# Fitting a nanobody loop to the strand and helix of SUMO

An exposed strand beside a helix poses a mixed chemical problem. A binder must satisfy backbone hydrogen bonds, cover nonpolar side chains and accommodate nearby positive charges. Here that surface belongs to the small ubiquitin-related modifier (SUMO), and the binder is a nanobody. All structures and binding effects below are computed predictions, and experiments might show otherwise.

Target sequence: MGDEKKSNETEHINLKVLGQDNAVVQFKIKKHTPLRKLMGAYCERAGLSMQVVRFRFDGTPINETDTPTSLGMEEGDTIEVYQQQTGGYC

Starting nanobody: QVQLVESGGGVVQPGRSLRLSCAASGSSLSLYNIGWYRQAPGKQRELVASISSRDGRTNYADSVKGRFTISRDNSKNTMYLQMNSLKPEDTAVYYCYAEKPVYGDGDGSVSIIYWGQGTQVTVSS

Here is the predicted structure of the unmutated complex.
Amino acid sequence: MGDEKKSNETEHINLKVLGQDNAVVQFKIKKHTPLRKLMGAYCERAGLSMQVVRFRFDGTPINETDTPTSLGMEEGDTIEVYQQQTGGYC
Amino acid sequence: QVQLVESGGGVVQPGRSLRLSCAASGSSLSLYNIGWYRQAPGKQRELVASISSRDGRTNYADSVKGRFTISRDNSKNTMYLQMNSLKPEDTAVYYCYAEKPVYGDGDGSVSIIYWGQGTQVTVSS
């Protein structure tokens, strides 16, 4: 049960990002950091454009200004990535 | 990208020692914050030991201080966890990890973390 926040420890949680190829990239992120930073880092590593992918948590699209806290994410939660085909670009 | 492979796990009696190894390929461990986590069945992963890439400082969980020693050999691109005086509560899957901050953020708010496959350590009495 110890669900009291341990403020000042690190403010980080570990999140998984699951791609359509079932590959998982894991991130450590501060709870109040905009998720666009995580999404951008994922795309850079995967060689994808932010314009051709979508990120979802619990089936809900993630907006660039959302944070782990604003979406109620917890340790070990998974973000899902889907490619949105836009013609001729990979 | 860095790939990590653990070895050295096994079954031992309480009070004995094991040395875990984590060999890295694809990139130098010196570029990463590195260390070991462990996860017992039904529990969250917990940090065991770490080495900072910036200054080489080590950090240990209270439950292992004085018994475990983390080290690295940059010439072999390998890190180690020497585990002495093992106790049944040390039983867990041990994972090595490497963590790199995302560029352009500036304050370490996002990092990519890479994990090894895990190696089982069982301390049975």

Residues are numbered sequentially along each chain, without an antibody numbering scheme. Each step mutates the template, meaning the best design so far.

At the start, the binder's CDR3 loop pairs with the target strand: S109, S111 and I113 make backbone hydrogen bonds with target K30, K28 and Q26, respectively. Binder V110 rests against target I29 and L38, while binder E99 and D105 form salt bridges with target K28 and K37.

## The strand edge and the neighboring helix

For the D107G+V110I variant, predicted affinity holds steady. The larger I110 keeps target I29 and L38 and also reaches target F27 and K37. However, G107 loses the backbone hydrogen bond to target K30, and binder D105 loses its salt bridge. The gains and losses may cancel, and the starting design remains the template.

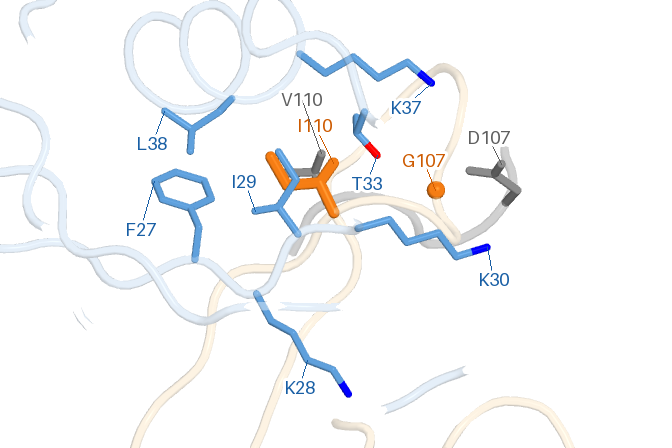
V110I and D107G near target F27, I29, K30, K37 and L38, with old side chains in gray, new ones in orange and target residues in blue. Each close-up shows one of several predicted models, with close polar atoms joined by dashes; the description keeps to bonds found in a majority of the models.

E99D+D107P, compared with the template, is predicted to preserve affinity. Aspartate is one carbon shorter than glutamate but still forms the salt bridge with target K28. P107 only grazes target K30, where D107 makes a hydrogen bond, and binder V110 gains contact with target T33. Both mutations appear tolerated, but neither is kept.

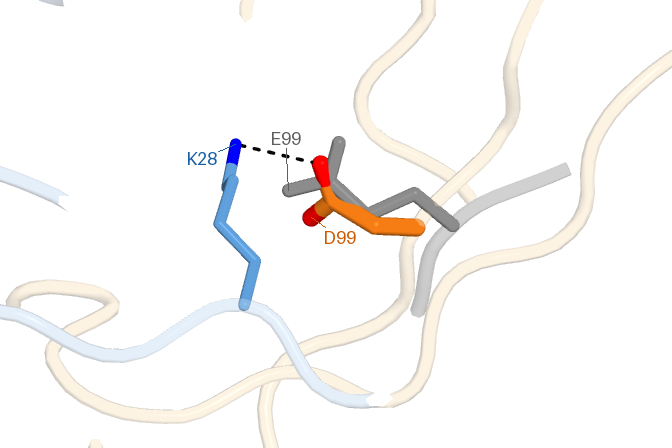
E99D beside target K28.

E99Y+S109L: a much worse binder in the prediction. The variant cannot be placed reliably, so its contacts are unknown. Tyrosine removes the charge that pairs with target K28, and leucine puts a branched hydrocarbon where serine lies against target K30 and T33. Either could be responsible.

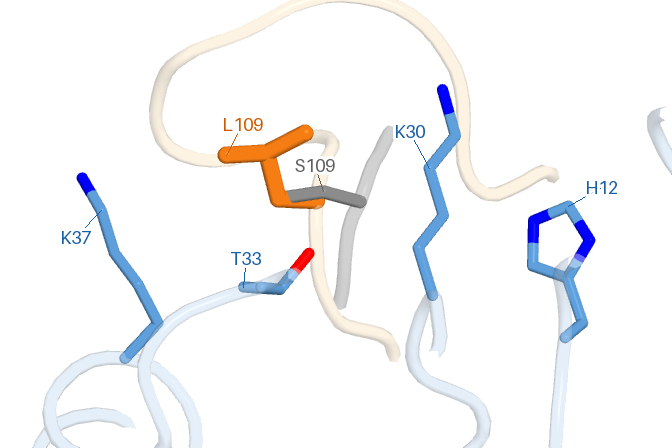
S109L with target H12, K30, T33 and K37.

With S109G+S111D, the binder is expected to hold the target less firmly, and no dependable arrangement emerges. Both serines pair with the target backbone in the template. Glycine adds flexibility and aspartate is a poor strand former, so the pairing may suffer despite the positive charge of nearby target K28.

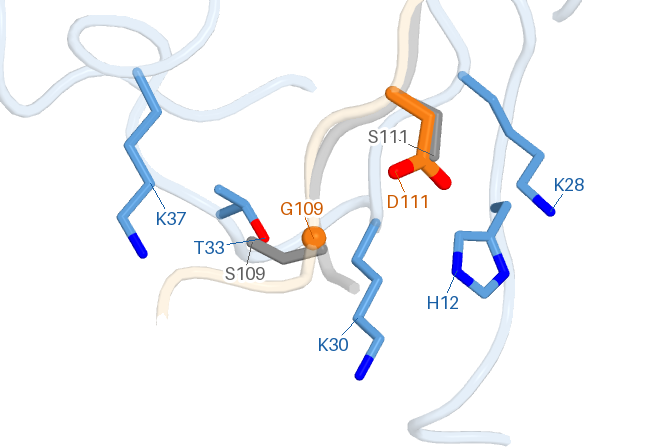
S109G and S111D near target H12, K28, K30 and T33.

D107W+V110A likely disfavors complex formation, according to the prediction. A110 still touches target I29 but no longer reaches target L38, and W107 finds no lasting contact to replace the hydrogen bond to target K30. Binder S109 also stops packing against that lysine. Poorer coverage of the target plausibly explains the decline.

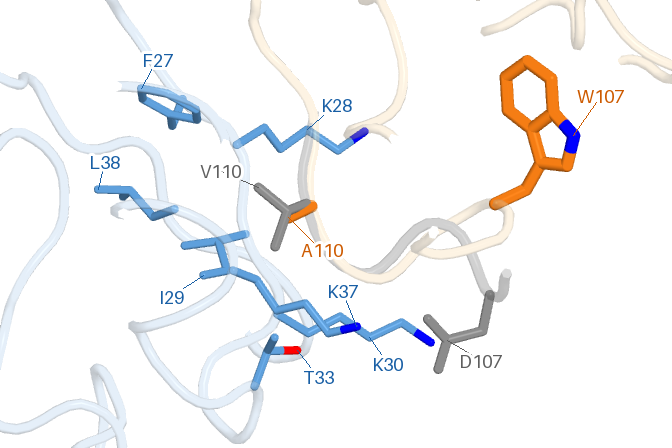
V110A and D107W near target I29, K30, T33 and L38.

For the V110A+Y114L variant, computed affinity is about unchanged. A110 again loses target L38, and L114 merely brushes target R45, as the tyrosine does. The binder shifts: Y103 settles against target T33 and K37, S109 trades packing for a backbone hydrogen bond to target T33, and D105 loses its salt bridge. The new contacts may offset the smaller side chain at 110. The template stays as it is.

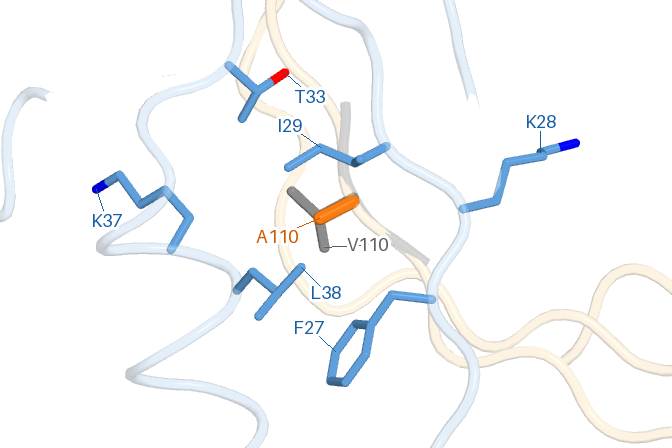
V110A among target F27, I29, K37 and L38.

## Side chains along the paired strand

E99D+S109I is predicted to reduce affinity sharply relative to the template, and it yields no trustworthy structure of the complex. Since E99D is tolerated alongside D107P, suspicion falls on isoleucine. Its branch close to the backbone may fit poorly where S109 meets target K30 and T33.

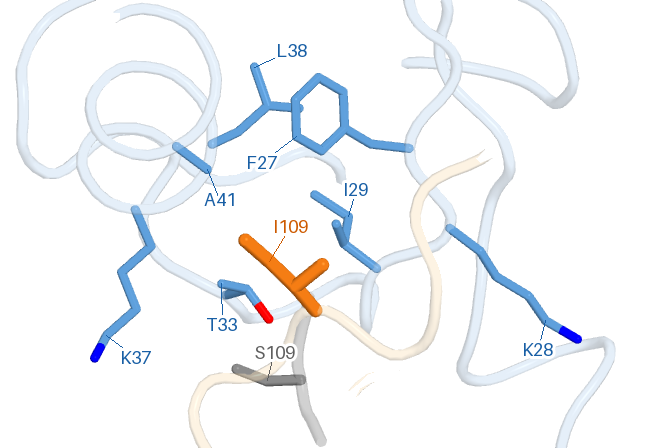
S109I with target F27, I29, T33, K37 and L38.

S109Y+I113V: a better predicted binder, and the new template. Y109 keeps the backbone pairing with target K30, packs against target H12 and K30, and makes a backbone hydrogen bond to target T33. A flat ring is well suited to lying against a histidine and the hydrocarbon stem of a lysine. V113 keeps its backbone bond to target Q26, while its packing moves from target Q26 and F27 to F27 and K28.

Elsewhere, binder Y103 gains target T33 and K37, D107 gains a backbone hydrogen bond to target H32, and D105 loses its salt bridge. The two mutations arrive together, so neither can take sole credit.

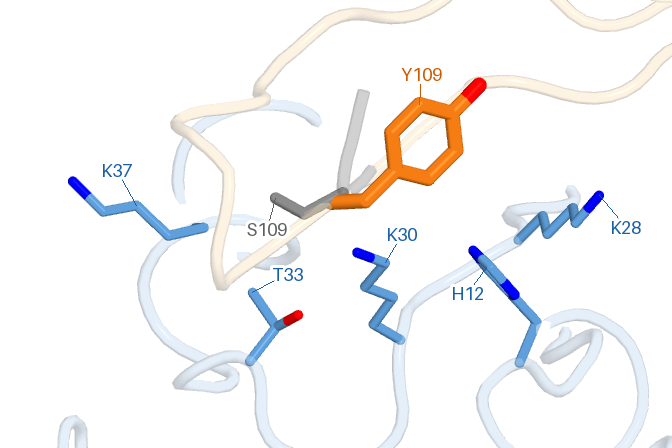
S109Y beside target H12, K28, K30 and T33.

With V102R+I112T, the modelled binder holds the target far less firmly and has no reliable placement. In the template, V102 covers target A41 and I112 lies against target F27. Both mutations make a nonpolar contact more polar, and arginine also brings bulk and positive charge toward a helix bearing target K37 and R45. Either change could be costly.

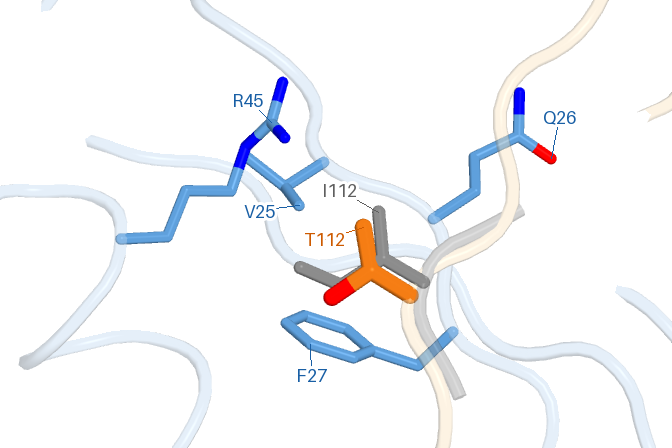
I112T near target V25, Q26, F27 and R45.

Y103Q+S111N is predicted to disfavor complex formation. N111 preserves the backbone bond with target K28, but Q103 gives up the ring's contacts with target T33 and K37, and binder V102 comes away from target A41. Lost packing along the helix side is a plausible cause, although a cost from asparagine cannot be excluded.

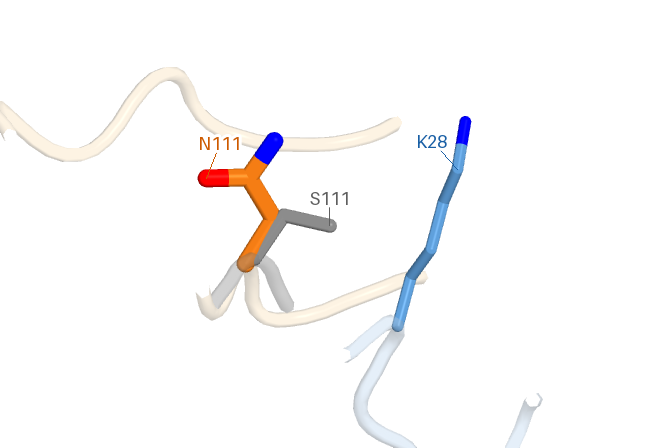
S111N beside target K28.

For the D105S+S111A variant, predicted affinity improves, and both mutations join the template. The contacts do not explain the gain. Position 105 has no steady partner before or after, A111 makes the same backbone bond with target K28, and binder D107 loses its bond to target H32. Alanine may be easier to bury than serine, or removing a charge may alter the loop, but both ideas are conjecture.

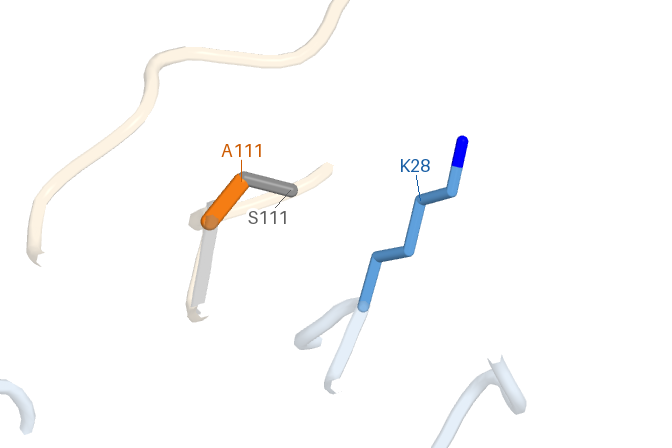
S111A beside target K28.

## The CDR3 turn and its surroundings

S52R+D107R, compared with this template, is predicted to reduce affinity greatly, leaving the binding geometry unresolved. In the template, S52 in CDR2 has no regular target contact, and D107 only skims target K30 and T33. Adding positive charge near a lysine-rich surface could be unfavorable, but this step alone cannot separate the two arginines.

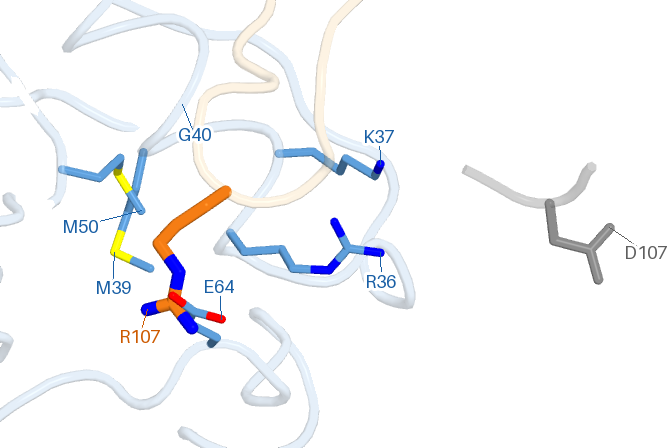
D107R, with the variant laid onto the earlier design's pose, shown with target R36, K37, M39 and E64.

D107R+G108D: no real change in predicted binding. R107 lightly touches target K30, H32 and T33. D108 turns glycine's glancing contact into packing and a hydrogen bond with target T33, while binder Y103 loses its contact there. Arginine at 107 is thus acceptable in this pairing, perhaps because the adjacent aspartate offsets its charge. Neither mutation is carried forward.

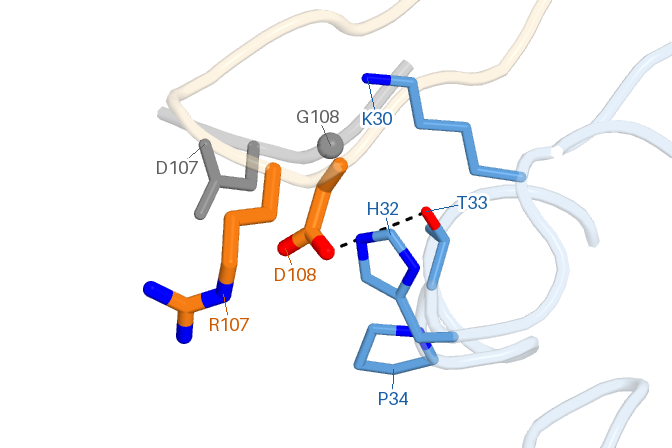
G108D and D107R near target K30, H32, T33 and P34.

With S52R+G108D, the binder is expected to grip the target less firmly. D108 forms a salt bridge with target K37, binder Y103 again loses target T33, and R52 finds no lasting partner on the target. Both variants containing S52R decline, whereas their other mutations are tolerated together. That points to R52, possibly through an indirect effect on the shape of CDR3.

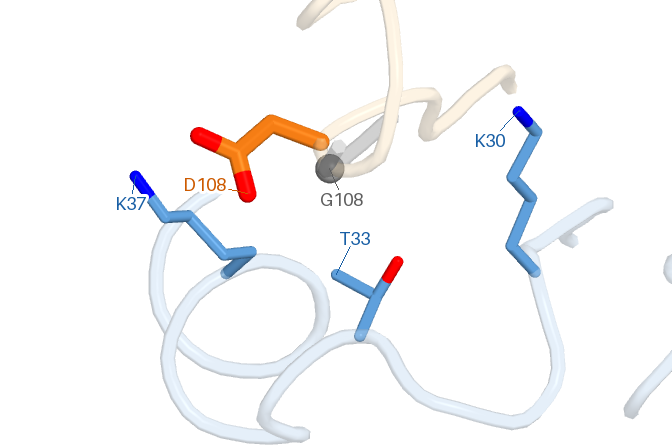
G108D with target K30, T33 and K37.

G106F+Y109V likely disfavors complex formation strongly, and the prediction offers no credible bound arrangement. Valine removes the ring that lies against target H12 and K30. Phenylalanine replaces a glycine that scarcely meets target K30 but may give the turn needed flexibility. The loss could come from either position.

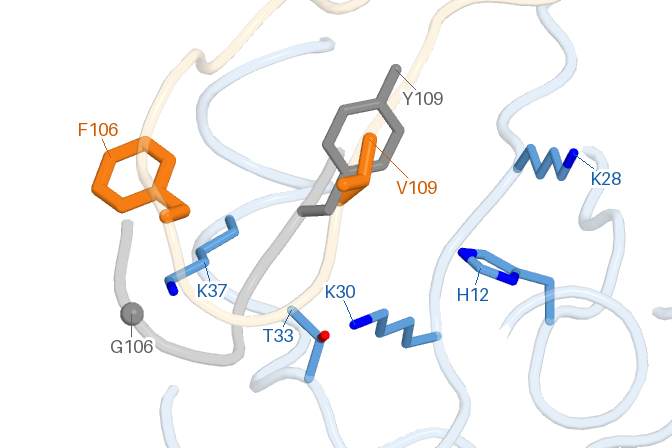
Y109V and G106F near target H12, K30, T33 and K37.

For the E99D+Y109F variant, computed affinity declines steeply, and the binder's position is uncertain. Both mutations look mild: one shortens the acid facing target K28, and the other removes a hydroxyl from the ring beside target H12 and K30. The earlier tolerance of E99D suggests that the hydroxyl matters. However, that result comes from a different template, and the hydrogen bonds seen for Y109 do not establish a role for its hydroxyl.

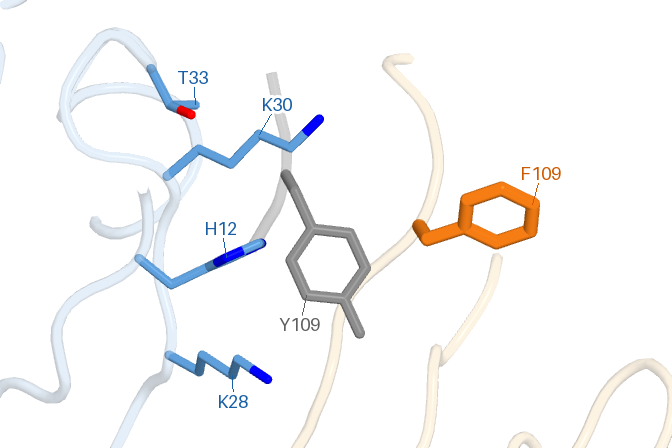
Y109F, with the variant laid onto the earlier design's pose, shown with target H12, K28, K30 and T33.

## The whole interface

The best design carries D105S+S109Y+S111A+I113V. It is predicted to bind far better than the starting nanobody, with moderate confidence in the modelled interface.

Final nanobody: QVQLVESGGGVVQPGRSLRLSCAASGSSLSLYNIGWYRQAPGKQRELVASISSRDGRTNYADSVKGRFTISRDNSKNTMYLQMNSLKPEDTAVYYCYAEKPVYGSGDGYVAIVYWGQGTQVTVSS

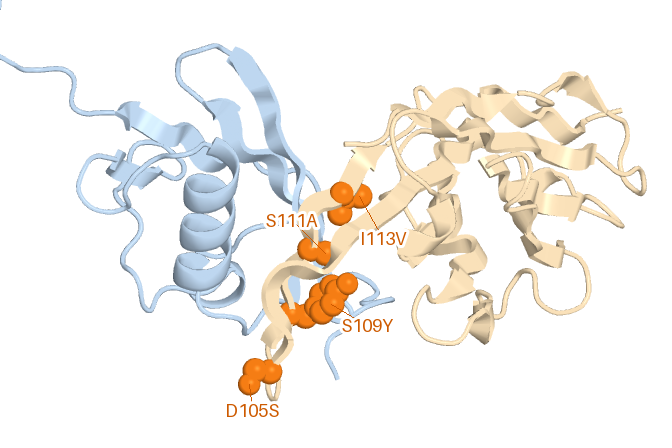
The final complex, with the target in pale blue, the binder in pale orange and side chains that differ from the start as orange spheres.

The predictions favor a binder that extends the target's sheet, pairing positions 109, 111 and 113 with the backbone of target K30, K28 and Q26. The best combination tried has tyrosine at 109, a small alanine at 111 and valine at 113. Nonpolar side chains cover the adjoining surface: V110 sits among target F27, I29, K37 and L38, I112 against target F27, and V102 against target A41. The ring of Y103 covers target T33 and K37.

Polar contacts complete the site. Binder E99 supplies a negative charge for target K28, W115 hydrogen-bonds to target Q26, and binder Q1 and Y114 hydrogen-bond to target R45. Position 107 accepts several quite different residues.

The predictions argue against glycine or branched aliphatic residues at 109, polar replacements for the packing residues at 102, 103 and 112, and arginine at binder position 52. Even phenylalanine is a doubtful substitute for Y109. Each warning rests on paired mutations, so the contribution of any one residue remains an inference.